Mutating a nanobody against LexA

The target is the bacterial SOS-response repressor and protease LexA.

Target sequence, possibly a single domain of the protein: MLALSIVLKENRTNSNLSQEELAYRSNLDRIYISLLERGKRKPTLHALFSISSGLEIKTSDLIKQIESLL

Starting nanobody, numbered sequentially along the chain: EVQLVESGGGLVQPGRSLTLSCAASGFTGTPARSGWYRQAPGKQRELVAAITSVIIAYADSVKGRFTISRDNAKNSIYLQMNSLRPEDTALYYCAATEREGWRRYWGQGTQVTVSS

In silico complex, binder last:
Amino acid sequence: MLALSIVLKENRTNSNLSQEELAYRSNLDRIYISLLERGKRKPTLHALFSISSGLEIKTSDLIKQIESLL
Amino acid sequence: EVQLVESGGGLVQPGRSLTLSCAASGFTGTPARSGWYRQAPGKQRELVAAITSVIIAYADSVKGRFTISRDNAKNSIYLQMNSLRPEDTALYYCAATEREGWRRYWGQGTQVTVSS
Repeated sequence: MLALSIVLKENRTNSNLSQEELAYRSNLDRIYISLLERGKRKPTLHALFSISSGLEIKTSDLIKQIESLL
Repeated sequence: EVQLVESGGGLVQPGRSLTLSCAASGFTGTPARSGWYRQAPGKQRELVAAITSVIIAYADSVKGRFTISRDNAKNSIYLQMNSLRPEDTALYYCAATEREGWRRYWGQGTQVTVSS
């Protein structure tokens, strides 16, 4: 939970995306992105693929970053 | 090659403070991520605080009491631990992640014991 919130917020910020912009790109709700970044929601596998697509990185890279914080 | 060396642990009474330090050497630049982890006996290691170029994050259990900071000139990160509680007793590890490949390096740990 904390690991994902760190990775998501860092990648979004480095891509200069607001939560709303990332949500739009990912076809997800902005509130869902906010909950993930606050560690208040567990992501589905679908959500991880959608978010990595919105960030324009491979899902495997996103997961590797998360694993490096566990 | 890469080394992380923690210091500053000890035995303290509840309510007191400690500052942990972690000196890094062997990196070819600023690590992508740095952080403090802790592991109590019989429990899994947990991330306590992390610092990157753009964010600082804390575990809920330490928010408002612990502060992570970084001094890039000294290649060091710090953990200021205030209002210590018995449940903060653990072996504290410094960790840093390189930018390419996300390889994580660990220190050997410094013990913090909070007991009345």

Every structure and effect described here comes from computational prediction, and none has been measured.

Step 1 mutates R to Y at position 33, in the binder's CDR1. The arginine forms a salt bridge with target E10, hydrogen bonds to Q65 and lies against Q65 and L69. The result is a large predicted gain, and this variant becomes the template, the design on which further mutations are made. Y33 gives up the salt bridge but still bonds to target Q65, and its packing extends to I6, V7 and E10. Binder T52 and S53 gain hydrogen bonds to target E10, as does binder T97 to target S68. An aromatic ring probably suits this partly hydrophobic helical surface better than a flexible, charged chain.

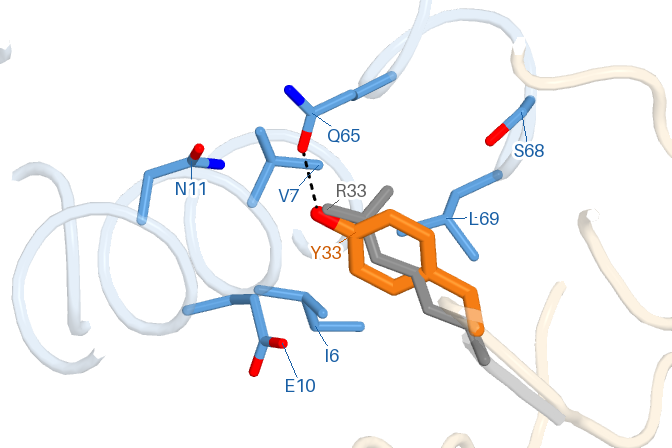
R to Y at position 33, with the old side chain in gray, the new one in orange and target residues, including I6, V7, E10, Q65 and L69, in blue. These views use one predicted model apiece and draw its polar contacts as dashes; the discussion ignores those that don't recur across predictions.

Step 2 changes Y to F at position 33, removing the hydroxyl from the residue that bonds to target Q65. A predicted loss follows, so the tyrosine stays. Phenylalanine covers the same target residues but lacks the hydrogen bond, which suggests that the hydroxyl adds something beyond the ring's packing.

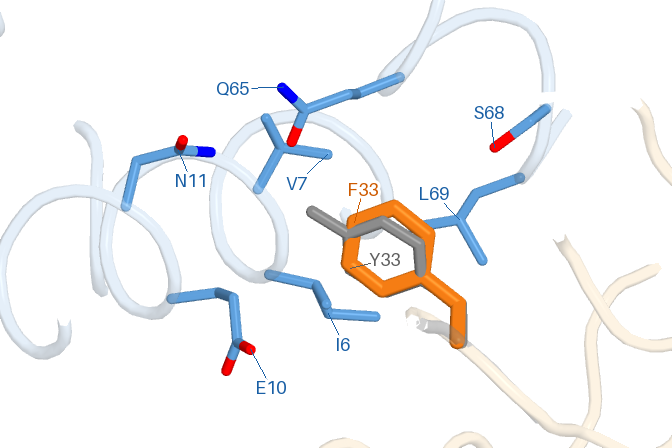
Y to F at position 33, among target I6, V7, E10, Q65 and L69.

Step 3 mutates W to Y at position 102, in CDR3, where tryptophan hydrogen bonds to target D61 and rests on K64 and Q65. The prediction is essentially unchanged, and the template keeps W102. Tyrosine preserves the packing and bonds to target Q65 in place of D61, apparently an even trade.

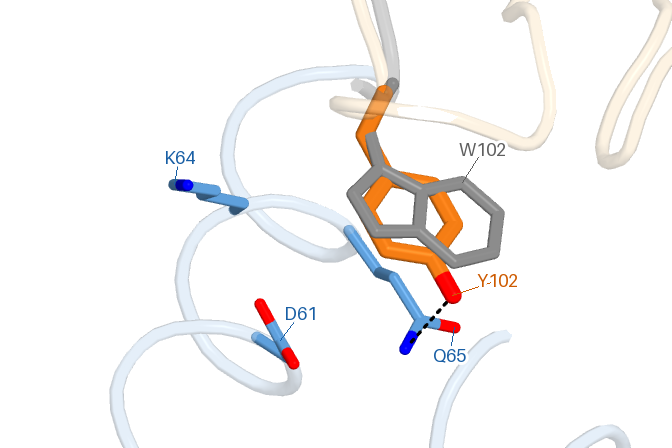
W to Y at position 102, beside target D61, K64 and Q65.

Step 4 combines Y to L at position 33, Y to F at position 58 and W to Y at position 102. Binder Y33 spans target I6, V7, E10, Q65 and L69, Y58 in CDR2 grazes target L2, and W102 meets target D61, K64 and Q65. Together they bring a large predicted loss and are dropped. L33 reaches only target L69, and Y102 only Q65, while F58 remains marginal. Binder S53 and T97 lose their hydrogen bonds, although binder D60 gains a salt bridge with target K40. The missing ring at position 33 is a plausible cause, but it is not tested alone.

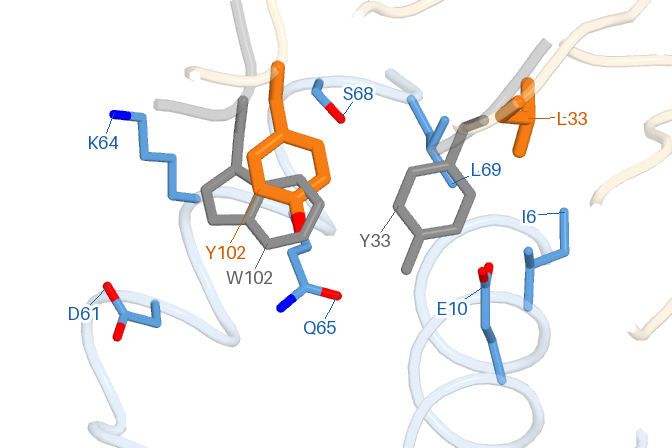
Y to L at position 33 and W to Y at position 102, near target I6, E10, K64, Q65 and L69.

Step 5 joins Y to F at position 33 with two CDR2 mutations, T to D at position 52 and V to G at position 54. Y33 bonds to target Q65, T52 bonds to target E10, and V54 leans on target E10 and T13. The predicted loss is large, and the template stands. The variant cannot be placed reliably on the target, so there are no contacts to interpret. Aspartate may repel target E10, and glycine would remove packing, but their shares are unknown.

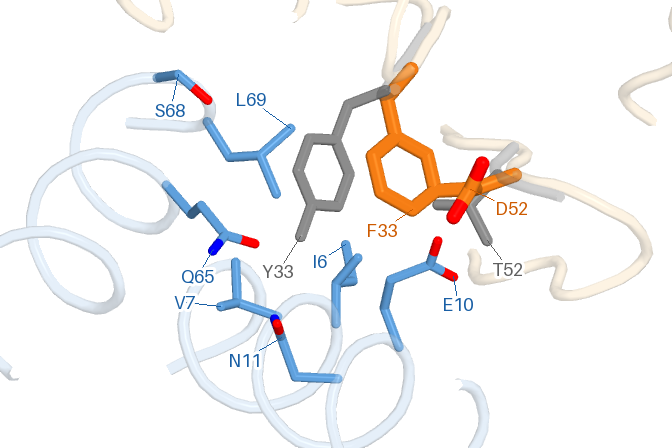
Y to F at position 33 and T to D at position 52, overlaid on the template's pose near target I6, E10, Q65 and L69.

Step 6 changes A to V at position 57, a CDR2 residue lying against target I6. This gives a predicted loss, and alanine is retained. Valine reaches target L2 as well as I6, but binder T52 stops packing against target E10. The branched side chain may nudge the loop out of its preferred fit.

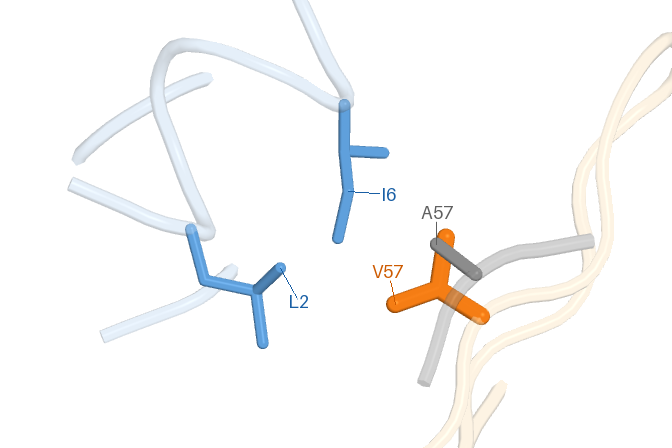
A to V at position 57, next to target L2 and I6.

Step 7 mutates A to M at position 59, where CDR2 only brushes target L2. Neither gain nor loss is predicted, and the mutation is not kept. Methionine makes the same glancing contact, so its extra length seems to find no use.

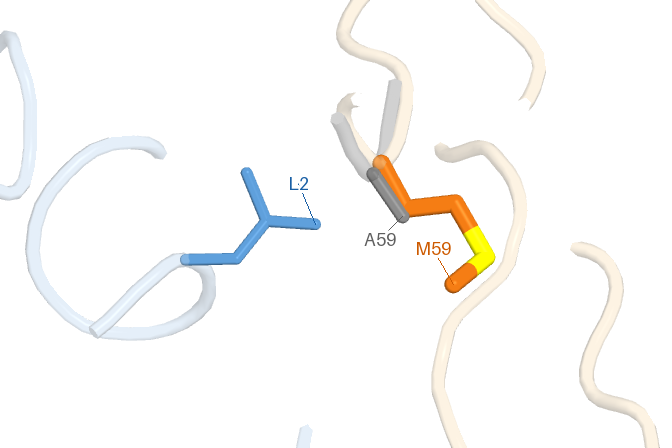
A to M at position 59, with target L2.

Step 8 changes R to Y at position 104, in CDR3. The arginine rests on target S68 and hydrogen bonds to the backbone of S68 and L70. The prediction shows a loss, leaving R104 in place. Tyrosine still touches target S68 but makes neither bond. Backbone carbonyls are typically exposed where a helix ends, and a long, positive hydrogen bond donor probably serves them better.

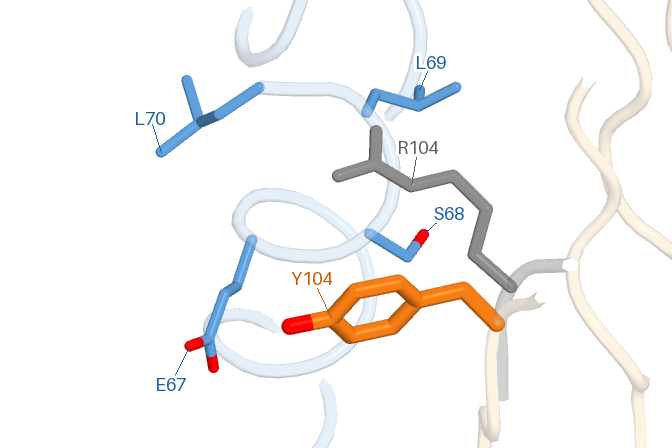
R to Y at position 104, beside target E67, S68, L69 and L70.

Step 9 makes T to H at position 52, T to N at position 97 in CDR3, and R to I at position 104. The old residues hydrogen bond, respectively, to target E10, to S68, and to the backbone of S68 and L70. A large predicted loss rules out the set. No dependable binding arrangement emerges. Isoleucine cannot replace the arginine's hydrogen bonds, though the other mutations may also contribute.

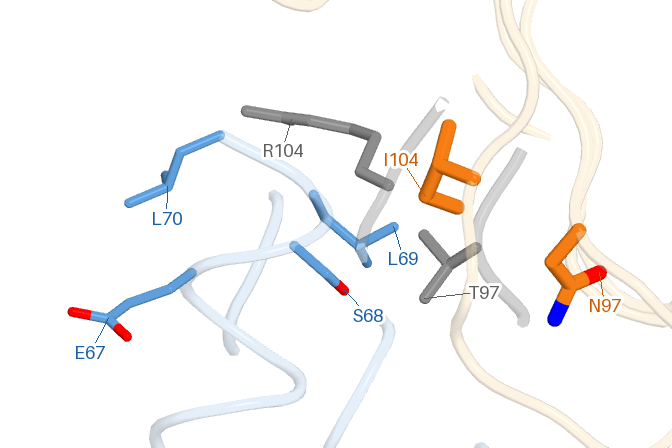
R to I at position 104 and T to N at position 97, near target E67, S68, L69 and L70.

Step 10 combines V to L at position 54, T to V at position 97 and W to Y at position 102. V54 touches target E10 and T13, T97 touches and bonds to target S68, and W102 meets target D61, K64 and Q65. The outcome is a predicted gain, and all three enter the template. L54 extends to target N14, V97 stays against target S68 without the hydrogen bond, and Y102 bonds to target Q65. Binder I55 gains contact with target E10, while binder S53 loses its bond there. Since Y102 alone makes little difference in step 3, better packing at position 54 or 97 is a reasonable guess, but neither is isolated.

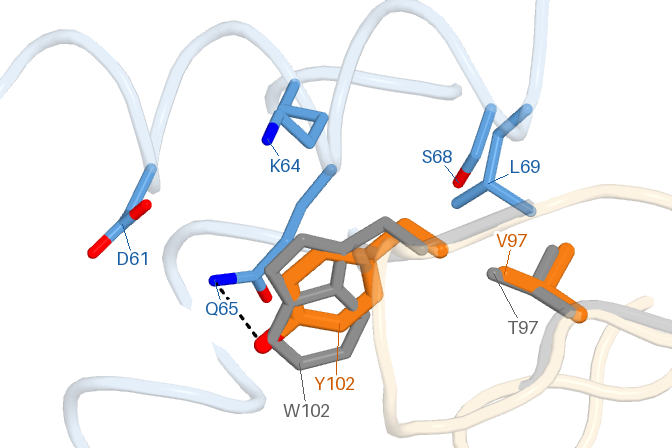
W to Y at position 102 and T to V at position 97, with target D61, K64, Q65, S68 and L69.

Step 11 makes L to R at position 54, Y to T at position 102 and R to G at position 104. L54 covers target E10, T13 and N14, Y102 covers target K64 and Q65, and R104 holds the backbone at the target's end. The variant suffers a large predicted loss and is discarded. R54 keeps the packing and adds a bond to target N14, but T102 touches only K64, G104 makes no lasting contact, and binder Y33 no longer packs against target Q65. The stripped-down CDR3 seems the likeliest explanation.

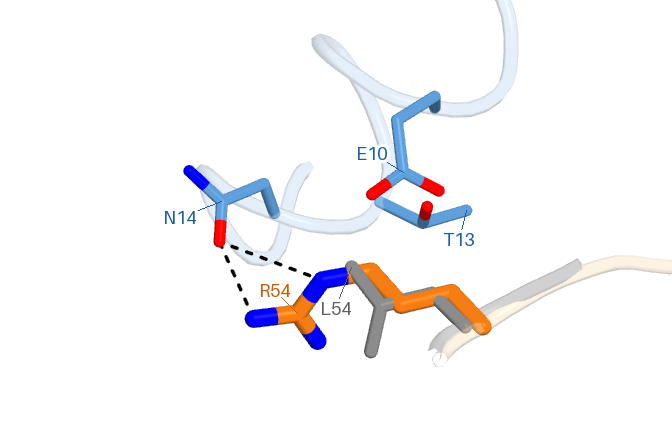
L to R at position 54, beside target E10, T13 and N14.

Step 12 mutates T to K at position 52, where threonine touches and hydrogen bonds to target E10. A large loss is predicted, so T52 remains. Lysine forms a salt bridge with E10, and some contacts appear elsewhere, but binder Y33 loses its packing against target E10, and binder L54 against E10 and T13. The charge pair probably comes at the cost of crowding its neighbors.

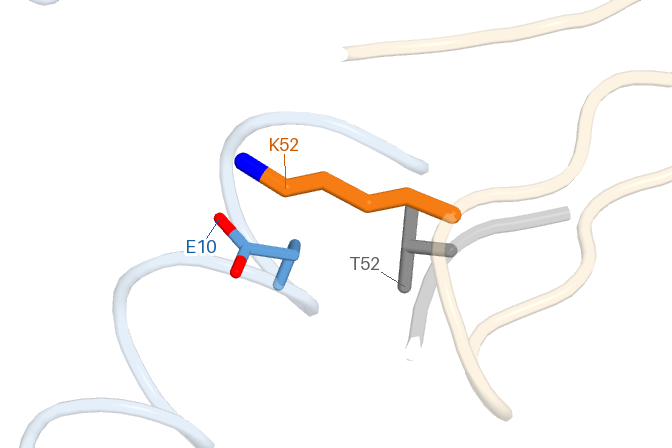
T to K at position 52, facing target E10.

Step 13 changes Y to E at position 33, replacing the ring that lies across target I6, V7, E10, Q65 and L69. This produces a large predicted loss and is not adopted. The modelled placement becomes uncertain. Glutamate would put a negative charge among hydrophobic residues and near target E10, which is presumably unfavorable on both counts.

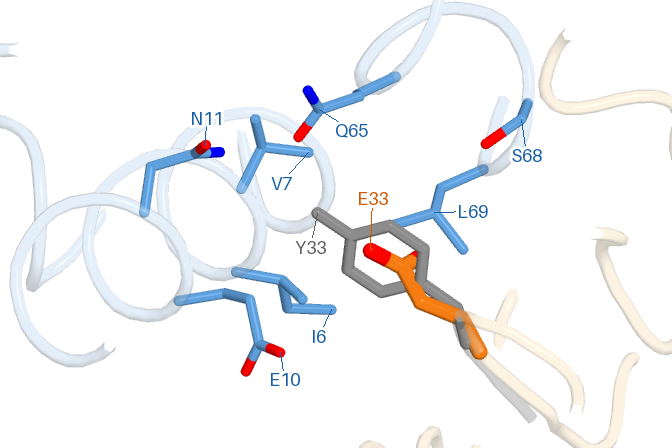
Y to E at position 33, with target I6, V7, E10, Q65 and L69.

Step 14 mutates R to W at position 104, the residue bonded to the backbone of target S68 and L70. The template keeps its arginine, since the predicted loss is large. No trustworthy complex is obtained. As with tyrosine in step 8, a ring seems a poor substitute for a flexible, positive donor, and the greater bulk may add to the problem.

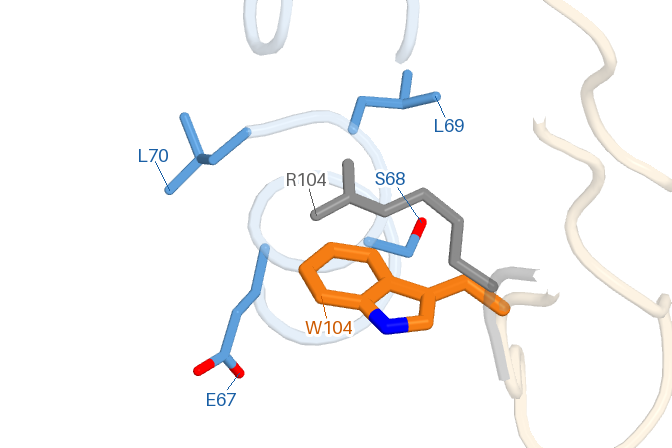
R to W at position 104, near target E67, S68, L69 and L70.

Step 15 changes G to A at position 101, a CDR3 residue at the fringe of target K64. The prediction holds about level, and glycine stays. Alanine is just as peripheral, so the added methyl group appears tolerated but idle.

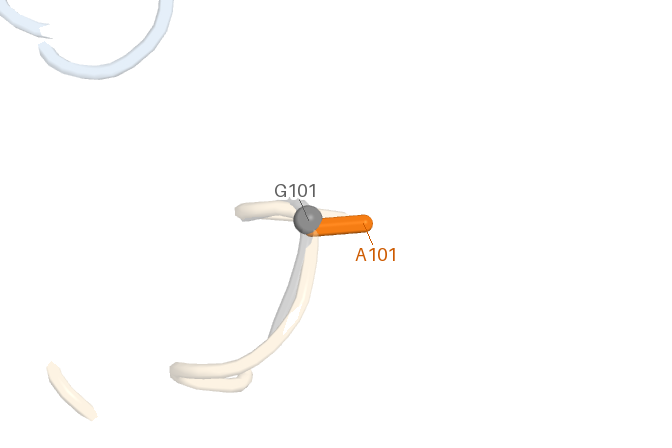
G to A at position 101, with no target residue close enough to draw.

Step 16 makes Y to R at position 33, L to V at position 54 and R to T at position 103. Y33 packs broadly and bonds to target Q65, L54 covers target E10, T13 and N14, and R103 in CDR3 has no stable partner on the target. The set incurs a large predicted loss and is set aside. R33 regains its salt bridge with target E10 but leaves I6 and V7, V54 falls short of target N14, and T103 stays unengaged. Binder I55 also loses target E10. The result mirrors step 1, pointing to position 33 as the probable main cause.

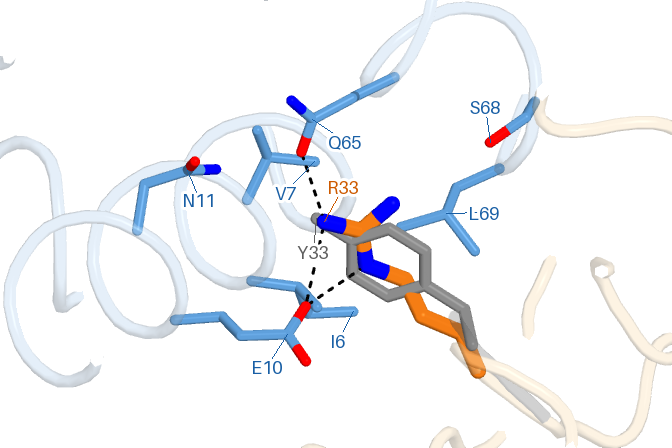
Y to R at position 33, among target I6, V7, E10, Q65 and L69.

Step 17 combines Y to F at position 33, L to H at position 54 and R to K at position 104. Y33 bonds to target Q65, L54 lies along target E10, T13 and N14, and R104 bonds to the backbone of target S68 and L70. There is a predicted loss, and the template is unchanged. F33 lacks the bond to Q65, H54 adds hydrogen bonding to target E10, and K104 preserves the backbone bonds, while binder I55 loses target E10. Given step 2, the missing hydroxyl could suffice as an explanation, leaving the effects of histidine and lysine unresolved.

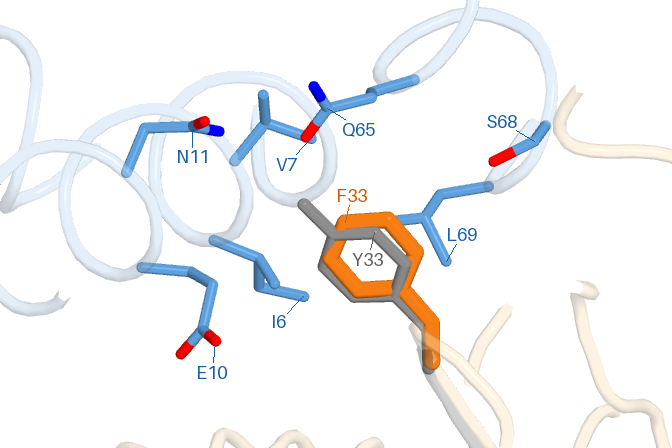
Y to F at position 33, surrounded by target I6, V7, E10, Q65 and L69.

Step 18 makes A to Y at position 50, Y to G at position 58 and Y to R at position 102. In CDR2, A50 and Y58 only skim target I6 and L2, respectively, while Y102 rests on target K64 and Q65. With a large predicted loss, none is carried forward. The binder finds no well-defined position on the target, so contacts cannot explain the result. Added bulk at position 50 or flexibility at position 58 might distort CDR2.

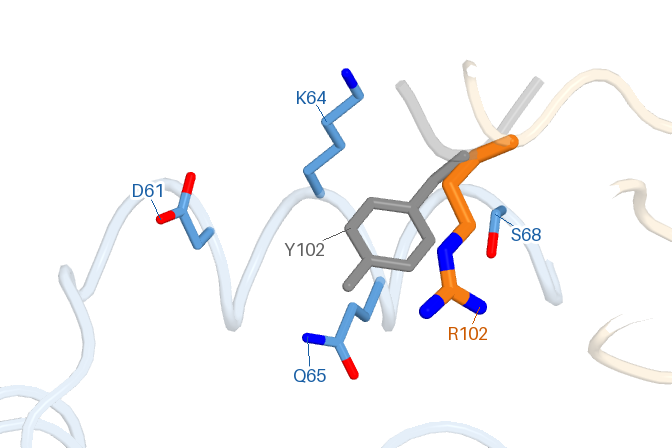
Y to R at position 102, near target D61, K64, Q65 and S68.

Step 19 mutates V to K at position 97, where valine sits against target S68. It leads to a large predicted loss, and valine is kept. Lysine still touches S68, and binder R104 gains a bond to the backbone of target L69, but binder Y33 loses its packing against target V7 and E10 and its bond to Q65. As in step 12, a long, charged side chain seems to disturb the tyrosine's fit.

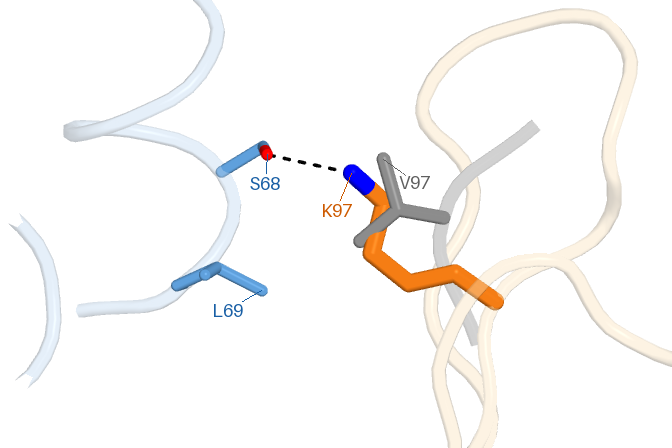
V to K at position 97, beside target S68 and L69.

The best design overall is the template from step 10. It carries R to Y at position 33, V to L at position 54, T to V at position 97 and W to Y at position 102, and shows a large predicted gain over the start, with a confidently modelled interface.

Final sequence: EVQLVESGGGLVQPGRSLTLSCAASGFTGTPAYSGWYRQAPGKQRELVAAITSLIIAYADSVKGRFTISRDNAKNSIYLQMNSLRPEDTALYYCAAVEREGYRRYWGQGTQVTVSS

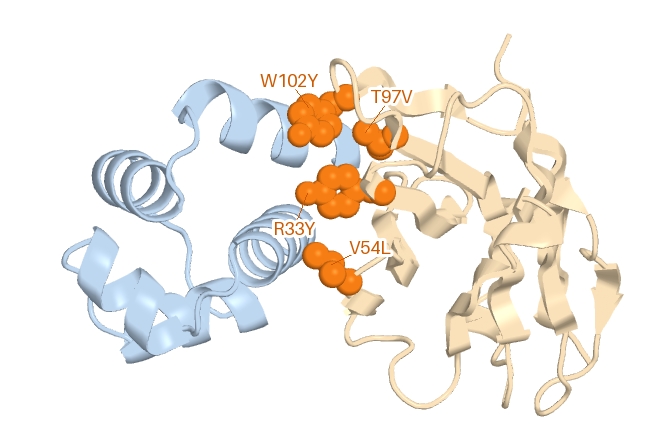
The whole final complex, with the target in pale blue, the binder in pale orange and the side chains that differ from the start as orange spheres.

The predictions favor a binder centered on tyrosine at position 33, with its ring across target I6, V7, E10, Q65 and L69 and a hydrogen bond to Q65. At position 104 they favor arginine, which engages the backbone of target S68 and L70; lysine makes the same modelled bonds but is not tested alone. Position 102 accepts tyrosine or tryptophan against target K64 and Q65. Leucine at position 54 and valine at position 97 are favored as part of a combination, while compact threonine suits position 52 and alanine suits position 57. In the final model, binder Y37 meets target L69, L47 meets L2, I55 meets I6, K9 and E10, and D60 pairs with K40, though none of these binder positions is varied.

The predictions argue against giving up the ring or hydroxyl at position 33, placing an aromatic residue at position 104, enlarging position 57 to valine, or putting lysine at position 52 or 97. On this target they favor close, undisturbed packing around binder Y33 over an added salt bridge to target E10.